# Editing an antibody against a Pseudomonas DUF3168 protein

The target is a DUF3168 domain-containing protein from Pseudomonas.

Target sequence: MASQFDALMQQADDVLFRTFGEAGGCTYTAPGGAAAPVAVEVIVNRNAQVAGADGLFYTVQFLAELRLHQISPKRDGLLSLPDGRYRLEKPVDSDGLVERWSLLPVR

Starting antibody Fv, numbered sequentially along each chain: VH: EVQLQQSGADLVKPGASVKLSCTASGFTITGNLMHWVKQRPEQGLEWIGRILASDGYTKYDPKFQGKATITTDTSSNTAYLQLSSLTSEDTAVYYCASEEAPDPVGFDYWGQGTSVTVSS VL: DIQMTQSPASLSASVGETVTITCRASGNIGNELAWYQQKQGKSPQLLVYSASNLADGVPSRFSGSGSGTQYSLKINSLQPEDFGSYYCQHVYSYPFTFGGGTKLEIK

Predicted structure:
């Protein structure tokens, strides 16, 4: 059984992803070709402002929020969204339940 | 046993191109990132770029954009590095290295290196 | 792009001594740092990944530490086979840059 705190935080994330997430049909595929696509809930923010380690803000053109109970995101993983395909570029931050990644579009 | 076997040393003229090979045994490159690294004695190790062998997705250090082209042939389990418009600054040892793509933590296996000498 | 500043560039030590090599990243790399050993005339070999985890077969006298932008490799009780060159590398975001290297010589 998850802790009471973990359960409450997951419920809050359920609402956030339902409200702000991409439409259904999103999948994540781990890099390396061996794994099957996994259905995922994802929020993608465009031109997001993110605080850097130095405390200065920088812009991330495509910032994905990914739920860690669904997948373990890896660099170069493939995210298939309704508007196209993207590669996970670098991790931005994590709260242990949701991890944010910058994305690169795949042509 | 896991091994990356690189092609032999090359002596080439300025302005020419060279294509280096790196053949894997003991594992299939499709599950890996295949990296190339340059080493000049006075500059240490320089990461050139890599290819995700399963779908050909490449990334390069900007310094090598236009200089280096990384490809694979999965049927021969081989990665390639092509260097174009060679100059004396391209004289170096070039290593290939592999990294497991599903769990990338560092370059696990390295080839023996290929020496490229660009005549002045 | 993140630059790695490695120090010292060269180091002389006797068998049995303890030495420390440092790397500083120009930005936070989230513990995504590797250490490599390169003996004269040989290919590099992975020693440490994720800042502090020893690769398979690496003796326990090696240890990595650090976080954020500051990282160290410590070699306790140096053995004759430990002399050679050492490189750090971040694997946080492309490009994956190396430190300038440290040549460890027998005193």
């Amino acid at each position: 059984m998850a802790s009471q705190f973990d359960a409450l935080m997951q419920q809050a994330d359920d609402v956030l992803f339902r409200t702000f997430g991409e439409a259904g049909g999103c999948t994540y595929t781990a890099p390396g070709g061996a794994a099957a696509p996994v259905a995922v809930e994802v929020i993608v923010n465009r031109n997001a402002q993110v605080a850097g380690a130095d405390g200065l803000f920088y812009t991330v053109q495509f910032l994905a929020e990914l739920r860690l109970h669904q997948i373990s995101p890896k660099r170069d993983g493939l995210l298939s969204l309704p508007d196209g395909r993207y590669r996970l570029e670098k991790p931005v931050d994590s709260d242990g339940l949701v991890e944010r990644w910058s994305l690169l579009p795949v042509r | 046993e896991v091994q990356l076997q690189q092609s032999g040393a090359d002596l080439v003229k300025p302005g020419a191109s060279v294509k280096l090979s790196c053949t894997a045994s003991g594992f299939t490159i499709t599950g890996n990132l295949m990296h190339w690294v340059k080493q000049r004695p006075e500059q240490g190790l320089e990461w050139i770029g890599r290819i995700l062998a399963s779908d050909g997705y490449t990334k390069y250090d900007p310094k090598f954009q236009g200089k280096a082209t990384i490809t694979t042939d999965t049927s021969s389990n081989t990665a390639y590095l092509q260097l174009s418009s060679l100059t004396s600054e391209d004289t170096a040892v070039y290593y290939c290295a592999s990294e497991e793509a599903p769990d990338p933590v560092g370059f696990d296996y390295w080839g023996q290196g290929t020496s490229v000498t660009v005549s002045s | 792009d993140i630059q790695m500043t490695q120090s010292p560039a060269s180091l002389s030590a006797s068998v049995g001594e303890t030495v420390t090599i440092t790397c500083r990243a120009s930005g936070n790399i989230g513990n995504e740092l590797a250490w490599y050993q390169q003996k004269q005339g040989k290919s590099p070999q992975l020693l440490v990944y994720s800042a502090s985890n020893l690769a398979d077969g690496v003796p326990s006298r090696f240890s990595g530490s650090g976080s954020g932008t500051q990282y160290s490799l410590k070699i306790n009780s140096l053995q004759p086979e430990d002399f050679g060159s050492y490189y750090c590398q971040h694997v946080y975001s492309y490009p994956f840059t190396f430190g300038g290297g440290t040549k460890l010589e027998i005193k």

All structures and outcomes here are computed predictions, and none has been tested by experiment.

## The loops around target Arg75

Round 1. Quick check on VL Ser93Trp with VL Phe96Trp: gain, loss, or wash?

Prediction: A loss. In the parent, VL Ser93 rests against target Lys90 and VL Phe96 against target Arg75. The variant cannot be placed reliably, so its contacts are unknown. Either tryptophan may be too bulky, and the starting design remains the parent.

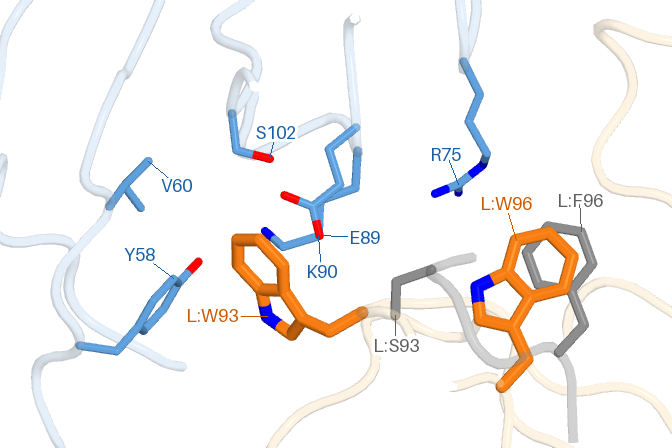
VL Ser93Trp and Phe96Trp near target Arg75, Glu89 and Lys90, with old side chains gray, new ones orange and target residues blue. Each close-up shows one of several predicted models, with close polar atoms joined by dashes; only those that persist from model to model count as bonds in the text.

Round 2. Do VH Pro104Val and VL Glu32Asp disrupt association with the target?

Prediction: Yes, association is disrupted. VL Glu32 forms a salt bridge with target Arg75 in the parent, while VH Pro104 grazes target Lys74. No dependable pose emerges for the variant. The shorter aspartate may fall short of the arginine, or losing proline may loosen CDR-H3.

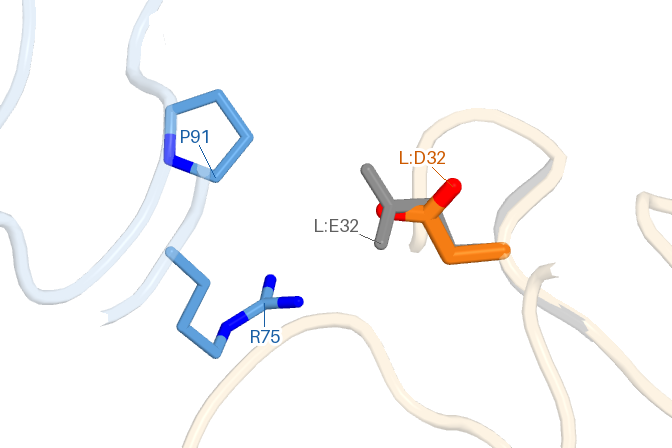
VL Glu32Asp with target Arg75 and Pro91, the variant overlaid on the parent's pose.

Round 3. How do VH Ser54Arg and VL Phe96His alter the interaction?

Prediction: It is greatly diminished. The parent sets VH Ser54 against target Gly32 and VL Phe96 against target Arg75. The variant's position is uncertain, but histidine offers that arginine a smaller, more polar ring, and the added positive charge may suit this lysine- and arginine-rich site poorly.

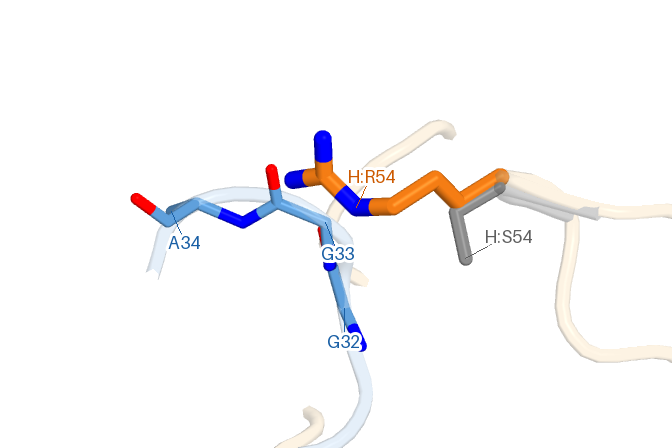
VH Ser54Arg with target Gly32, Gly33 and Ala34, the variant overlaid on the parent's pose.

## CDR-H2 and its neighbours

Round 4. Do VH Asp55Glu and VH Tyr57Asn make the association less stable?

Prediction: No, it becomes much more stable. VH Glu55 preserves the salt bridge to target Arg87, while VH Asn57 gives up the tyrosine's contact with that residue. VH Pro104 settles against target Lys74, and VH Leu52 leaves target Pro31. A longer acid beside a smaller neighbour may meet the arginine more comfortably, though neither edit is tested alone. Both enter the new parent.

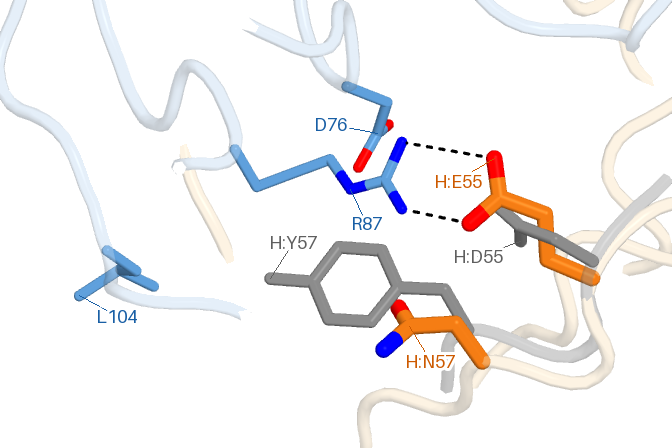
VH Asp55Glu and Tyr57Asn with target Asp76, Arg87 and Leu104.

Round 5. Are VH Leu52Ala and VL Tyr94Pro a help, a hindrance, or neither?

Prediction: A major hindrance. VL Tyr94 lies against target Arg75 and Asp76 and hydrogen-bonds to both, whereas VH Leu52 only brushes target Gly32 and Arg87. Proline lacks tyrosine's aromatic ring and hydroxyl, making it the likelier cause, although the variant yields no trustworthy pose to inspect.

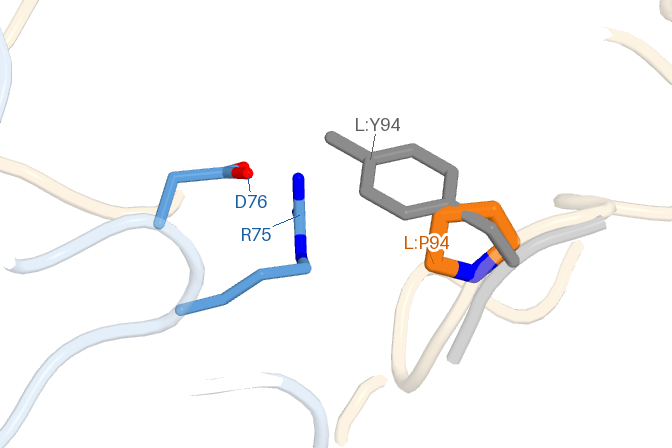
VL Tyr94Pro with target Arg75 and Asp76, the variant overlaid on the parent's pose.

Round 6. Quick check on VH Ser54Arg with VH Pro104Lys: gain, loss, or wash?

Prediction: A large loss. In the parent, VH Ser54 skims target Gly32 and Gly33, while VH Pro104 nestles against target Lys74 and Arg75, its backbone hydrogen-bonding to the latter. The variant has no reliable placement. Lysine beside those basic residues could be repelled, but VH Ser54Arg also features in round 3's loss.

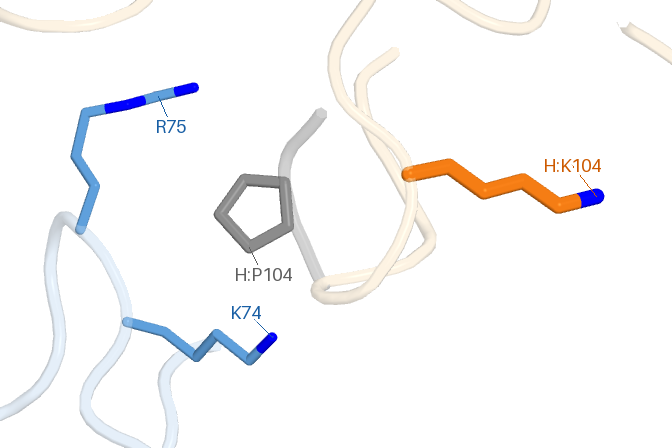
VH Pro104Lys with target Lys74 and Arg75, the variant overlaid on the parent's pose.

## CDR-L3 and the facing VH loops

Round 7. Do VH Ala101Met and VL Ser93Thr disrupt association?

Prediction: Yes, association is disrupted. VH Met101 keeps the contact with target Pro31, which VH Pro102 now shares. VL Thr93 stays against target Lys90 and adds a hydrogen bond to target Glu89. However, VH Pro104 leaves target Lys74, and VL Val91 loses its backbone hydrogen bond to target Arg75. The larger side chains may gain contacts at the expense of the central fit.

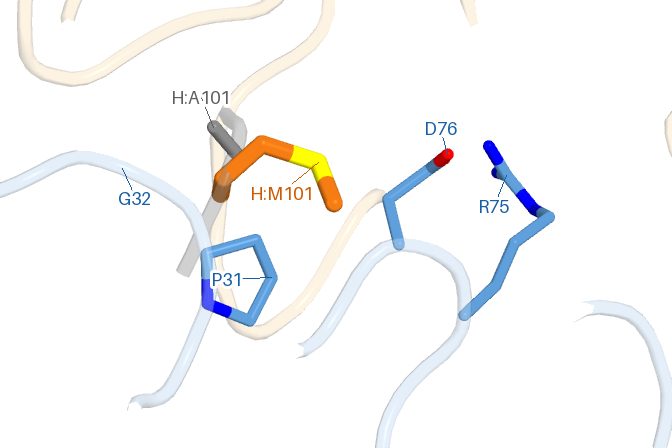
VH Ala101Met with target Pro31, Gly32, Arg75 and Asp76.

Round 8. How do VH Arg50Asn and VL Tyr92Gly alter the interaction?

Prediction: It is sharply diminished. VH Arg50 normally forms a salt bridge with target Asp76. VL Tyr92 covers target Lys90 and Pro91 and hydrogen-bonds to the proline's backbone. The edits remove both the complementary charge and the ring, and either could explain why the variant finds no convincing pose.

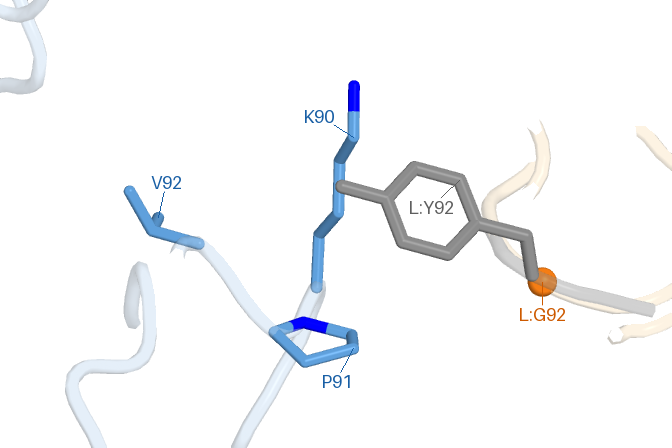
VL Tyr92Gly with target Lys90, Pro91 and Val92.

Round 9. Do VH Leu52Phe and VH Asp103Glu make the association less stable?

Prediction: Yes, much less stable. The parent's VH Leu52 lightly touches target Gly32 and Arg87, and VH Asp103 forms a salt bridge with target Lys74. The variant's pose is unresolved. Since charge is conserved, the trouble may be shape, from either a bulkier ring or an overlong acid.

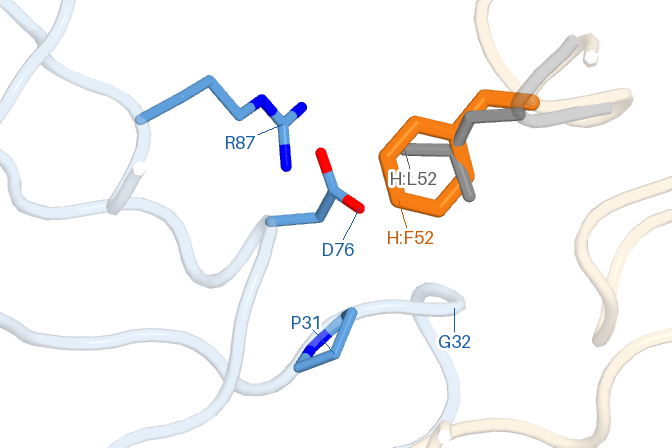
VH Leu52Phe with target Pro31, Gly32, Asp76 and Arg87.

Round 10. What is the verdict on VH Leu52Asn with VL Tyr94Glu: help, hindrance, or neither?

Prediction: A major hindrance. Glutamate removes the ring that lies against target Arg75 and Asp76, and might be repelled by the aspartate. Asparagine makes VH Leu52's lightly contacting position polar. Without a credible pose, the two effects cannot be separated, and the parent from round 4 still stands.

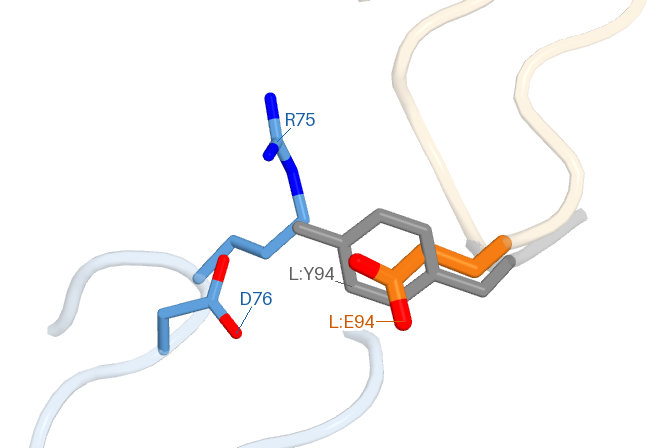
VL Tyr94Glu with target Arg75 and Asp76, the variant overlaid on the parent's pose.

## The target's Pro31 loop and Pro91 strand

Round 11. Quick check on VH Leu33Ser with VH Ser54Tyr: gain, loss, or wash?

Prediction: A large loss. VH Tyr54 spreads across target Pro31, Gly32 and Gly33 and hydrogen-bonds to the Gly32 backbone, where serine made only glancing contact. VH Leu52 also gains contact with target Asp76 and Arg87. But VH Ser33 loses leucine's light touch on target Arg75 and Asp76, and VH Pro104 leaves target Lys74. The leucine may support the site more than its contacts suggest.

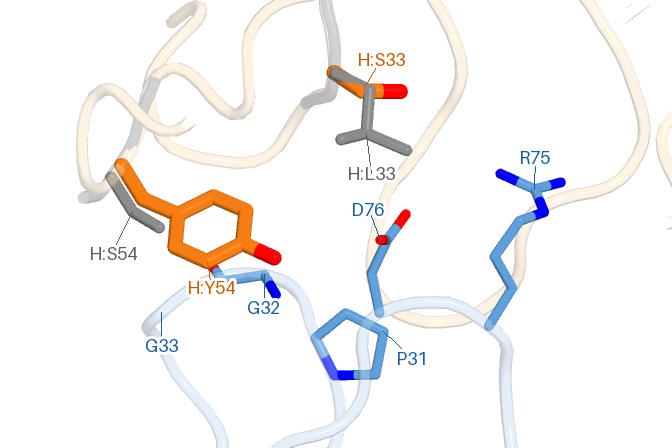
VH Ser54Tyr and Leu33Ser with target Pro31, Gly32, Gly33, Arg75 and Asp76.

Round 12. Do VH Ala101Leu and VH Asp103Thr disrupt association?

Prediction: Yes, association is disrupted. VH Leu101 reaches target Gly32 as well as Pro31. VH Thr103 still touches target Lys74 but cannot form aspartate's salt bridge, and VH Pro104 slips off that lysine. The lost charge pairing probably outweighs the added surface.

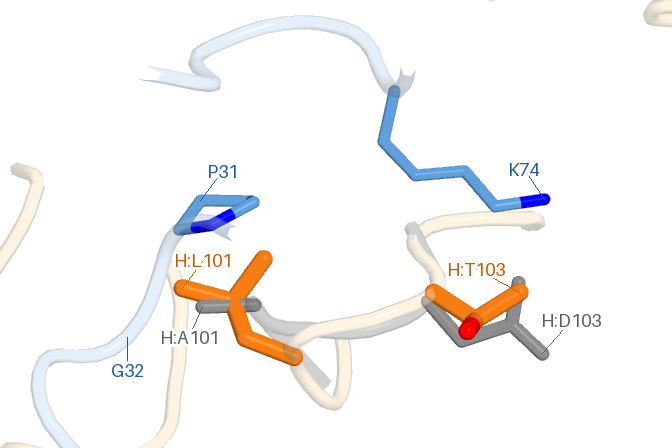
VH Ala101Leu and Asp103Thr with target Pro31, Gly32 and Lys74.

Round 13. How do VH Gly31Asp and VL Gly30Phe alter the interaction?

Prediction: It is enhanced. VL Gly30 has no lasting target contact, but phenylalanine lies against target Pro91 and Val92, a good nonpolar match. VH Asp31 extends glycine's faint contact with target Gly32 to Gly33 and Ala34, and VH Thr30 gains a backbone-to-backbone hydrogen bond with target Gly33. Either edit may contribute, and both join the parent.

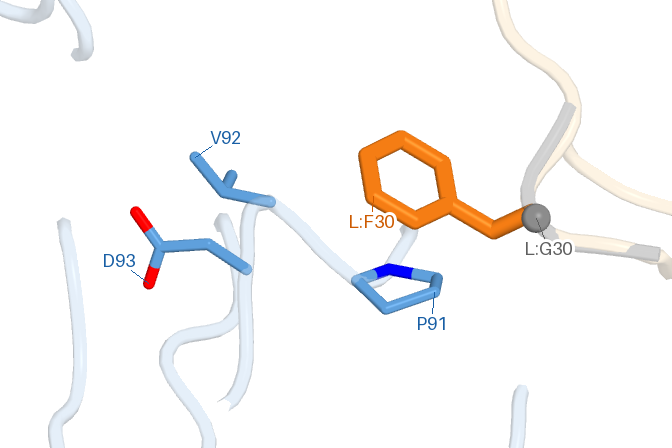
VL Gly30Phe with target Pro91, Val92 and Asp93.

Round 14. Do VH Ala101Ser and VL Phe30Gly make the association less stable?

Prediction: Yes, far less stable. The return to glycine uncovers target Pro91 and Val92, while VH Ser101 trades nonpolar contact with target Pro31 for a hydrogen bond to its backbone. Target Arg75 also loses its salt bridge with VH Glu99, its contact with VH Pro104 and its hydrogen bond with VL Tyr94. This supports a role for the phenylalanine without isolating it.

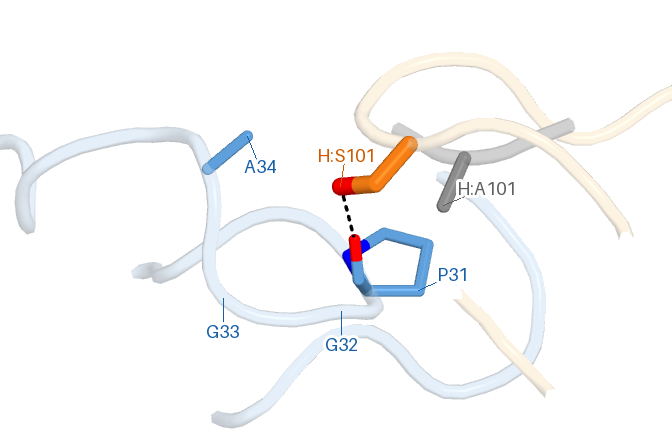
VH Ala101Ser with target Pro31, Gly32, Gly33 and Ala34.

Round 15. Are VH Ser54Thr and VL Tyr92Arg a help, a hindrance, or neither?

Prediction: A hindrance. Like serine, VH Thr54 only skims target Gly32 and Gly33. VL Arg92 keeps the contact and backbone hydrogen bond with target Pro91 but loses target Lys90, and VL Phe30 leaves target Val92. A positive side chain probably suits the neighbouring lysine less well than a ring does.

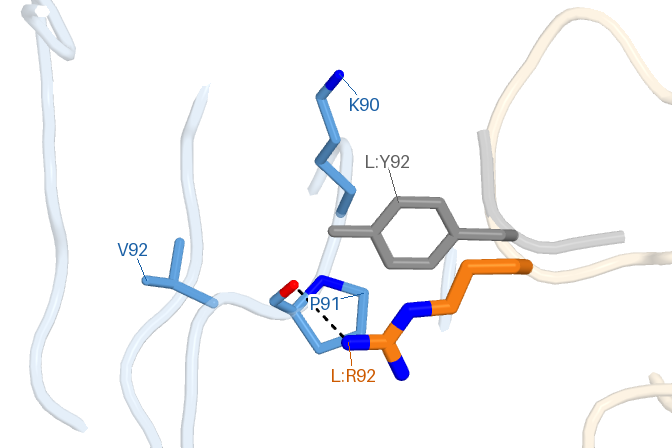
VL Tyr92Arg with target Lys90, Pro91 and Val92.

Round 16. Quick check on VH Asp31Met with VL Tyr92Arg: gain, loss, or wash?

Prediction: A large loss. VL Arg92 again holds target Pro91 while the contacts with target Lys90 and Val92 disappear. VH Met31 leans on target Ala34, replacing aspartate's light contact along that loop. The steeper drop than in round 15 suggests aspartate is preferable here, though the contacts do not show why.

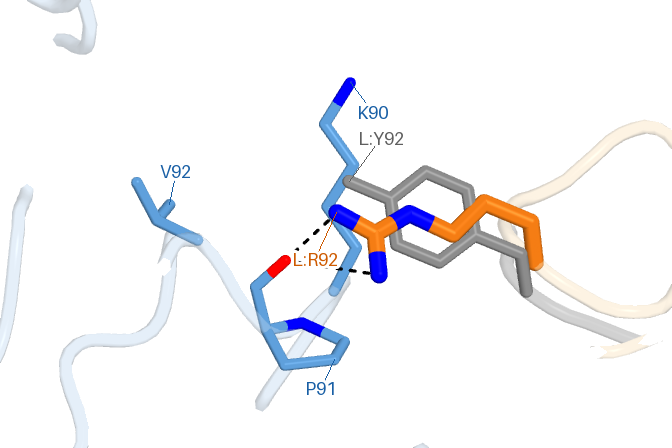
VL Tyr92Arg beside the target's Lys90, Pro91 and Val92.

## CDR-H3 and the VH rim

Round 17. Do VH Thr30Ser and VH Pro104Val disrupt association?

Prediction: Yes, severely. VH Ser30 loses the backbone hydrogen bond with target Gly33 and merely brushes Gly32. Where proline sits against target Pro31, Lys74 and Arg75, VH Val104 only grazes Lys74. VH Pro102 gains a backbone hydrogen bond to that lysine, but VH Asp103 loses its salt bridge there and VL Tyr94 its hydrogen bond to target Arg75. Proline's rigidity may keep CDR-H3 aligned, consistent with rounds 2 and 6.

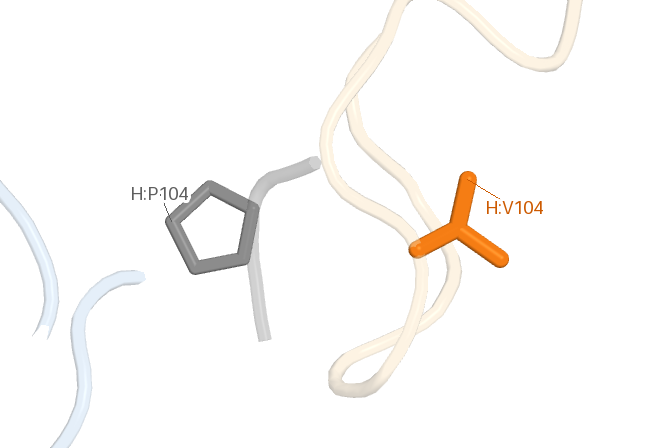
VH Pro104Val with the parent overlaid on the variant's pose, and no target residue near enough to draw.

Round 18. How do VH Ser54Tyr and VH Val105Asp alter the interaction?

Prediction: It is enhanced. VH Tyr54 again covers target Pro31, Gly32 and Gly33 and hydrogen-bonds to the Gly32 backbone, which the glycines leave accessible. VH Asp105, like valine, only just reaches target Arg75, although its charge may help. VH Leu33 and Leu52 settle against target Asp76 and Arg87 respectively, while VH Arg50 comes near the like-charged Arg87. The contrast with round 11 casts suspicion on VH Leu33Ser there, though the parent and partner edit differ. Both edits are kept.

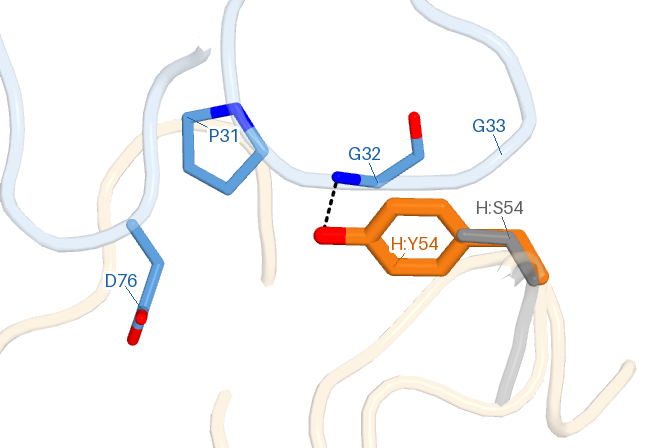
VH Ser54Tyr with target Pro31, Gly32, Gly33 and Asp76.

## The resulting interface

Round 18 gives the best design, with a confidently modelled interface and far better predicted binding than the start. It carries VH Gly31Asp, Ser54Tyr, Asp55Glu, Tyr57Asn and Val105Asp, plus VL Gly30Phe.

Final sequence: VH: EVQLQQSGADLVKPGASVKLSCTASGFTITDNLMHWVKQRPEQGLEWIGRILAYEGNTKYDPKFQGKATITTDTSSNTAYLQLSSLTSEDTAVYYCASEEAPDPDGFDYWGQGTSVTVSS VL: DIQMTQSPASLSASVGETVTITCRASGNIFNELAWYQQKQGKSPQLLVYSASNLADGVPSRFSGSGSGTQYSLKINSLQPEDFGSYYCQHVYSYPFTFGGGTKLEIK

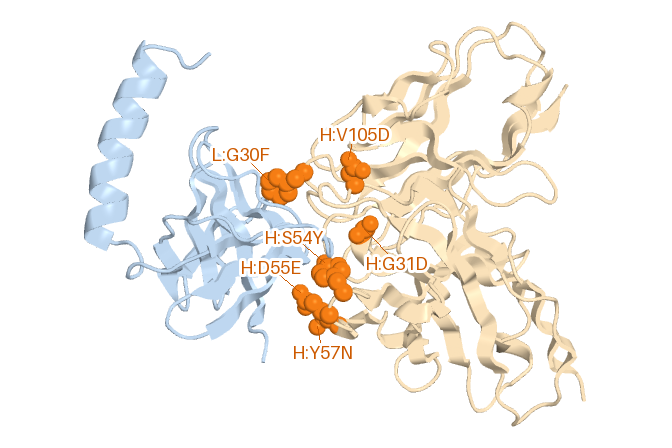
The whole final complex, with the target pale blue, the binder pale orange and side chains changed from the start as orange spheres.

## What this target wants

The predictions favor complementary charges at the centre: acids at VH Glu55, Glu99 and Asp103 for target Arg87, Arg75 and Lys74 respectively, and VH Arg50 for target Asp76. Around these, they favor the aromatic VL Tyr94 and Phe96 against target Arg75, a rigid VH Pro104, and nonpolar support from VH Leu33 and Leu52.

At the edges, they favor rings: VL Phe30 and Tyr92 over the target's Lys90–Val92 strand, and VH Tyr54 over its Pro31–Gly33 loop. Because edits come in pairs, each individual preference remains an inference.

The predictions argue against adding positive charge, replacing the CDR-L3 aromatics, or swapping VH Ala101, Asp103 or Pro104 for the alternatives tried. Extra contacts appear worthwhile when they leave the hold on target Lys74, Arg75 and Asp76 intact.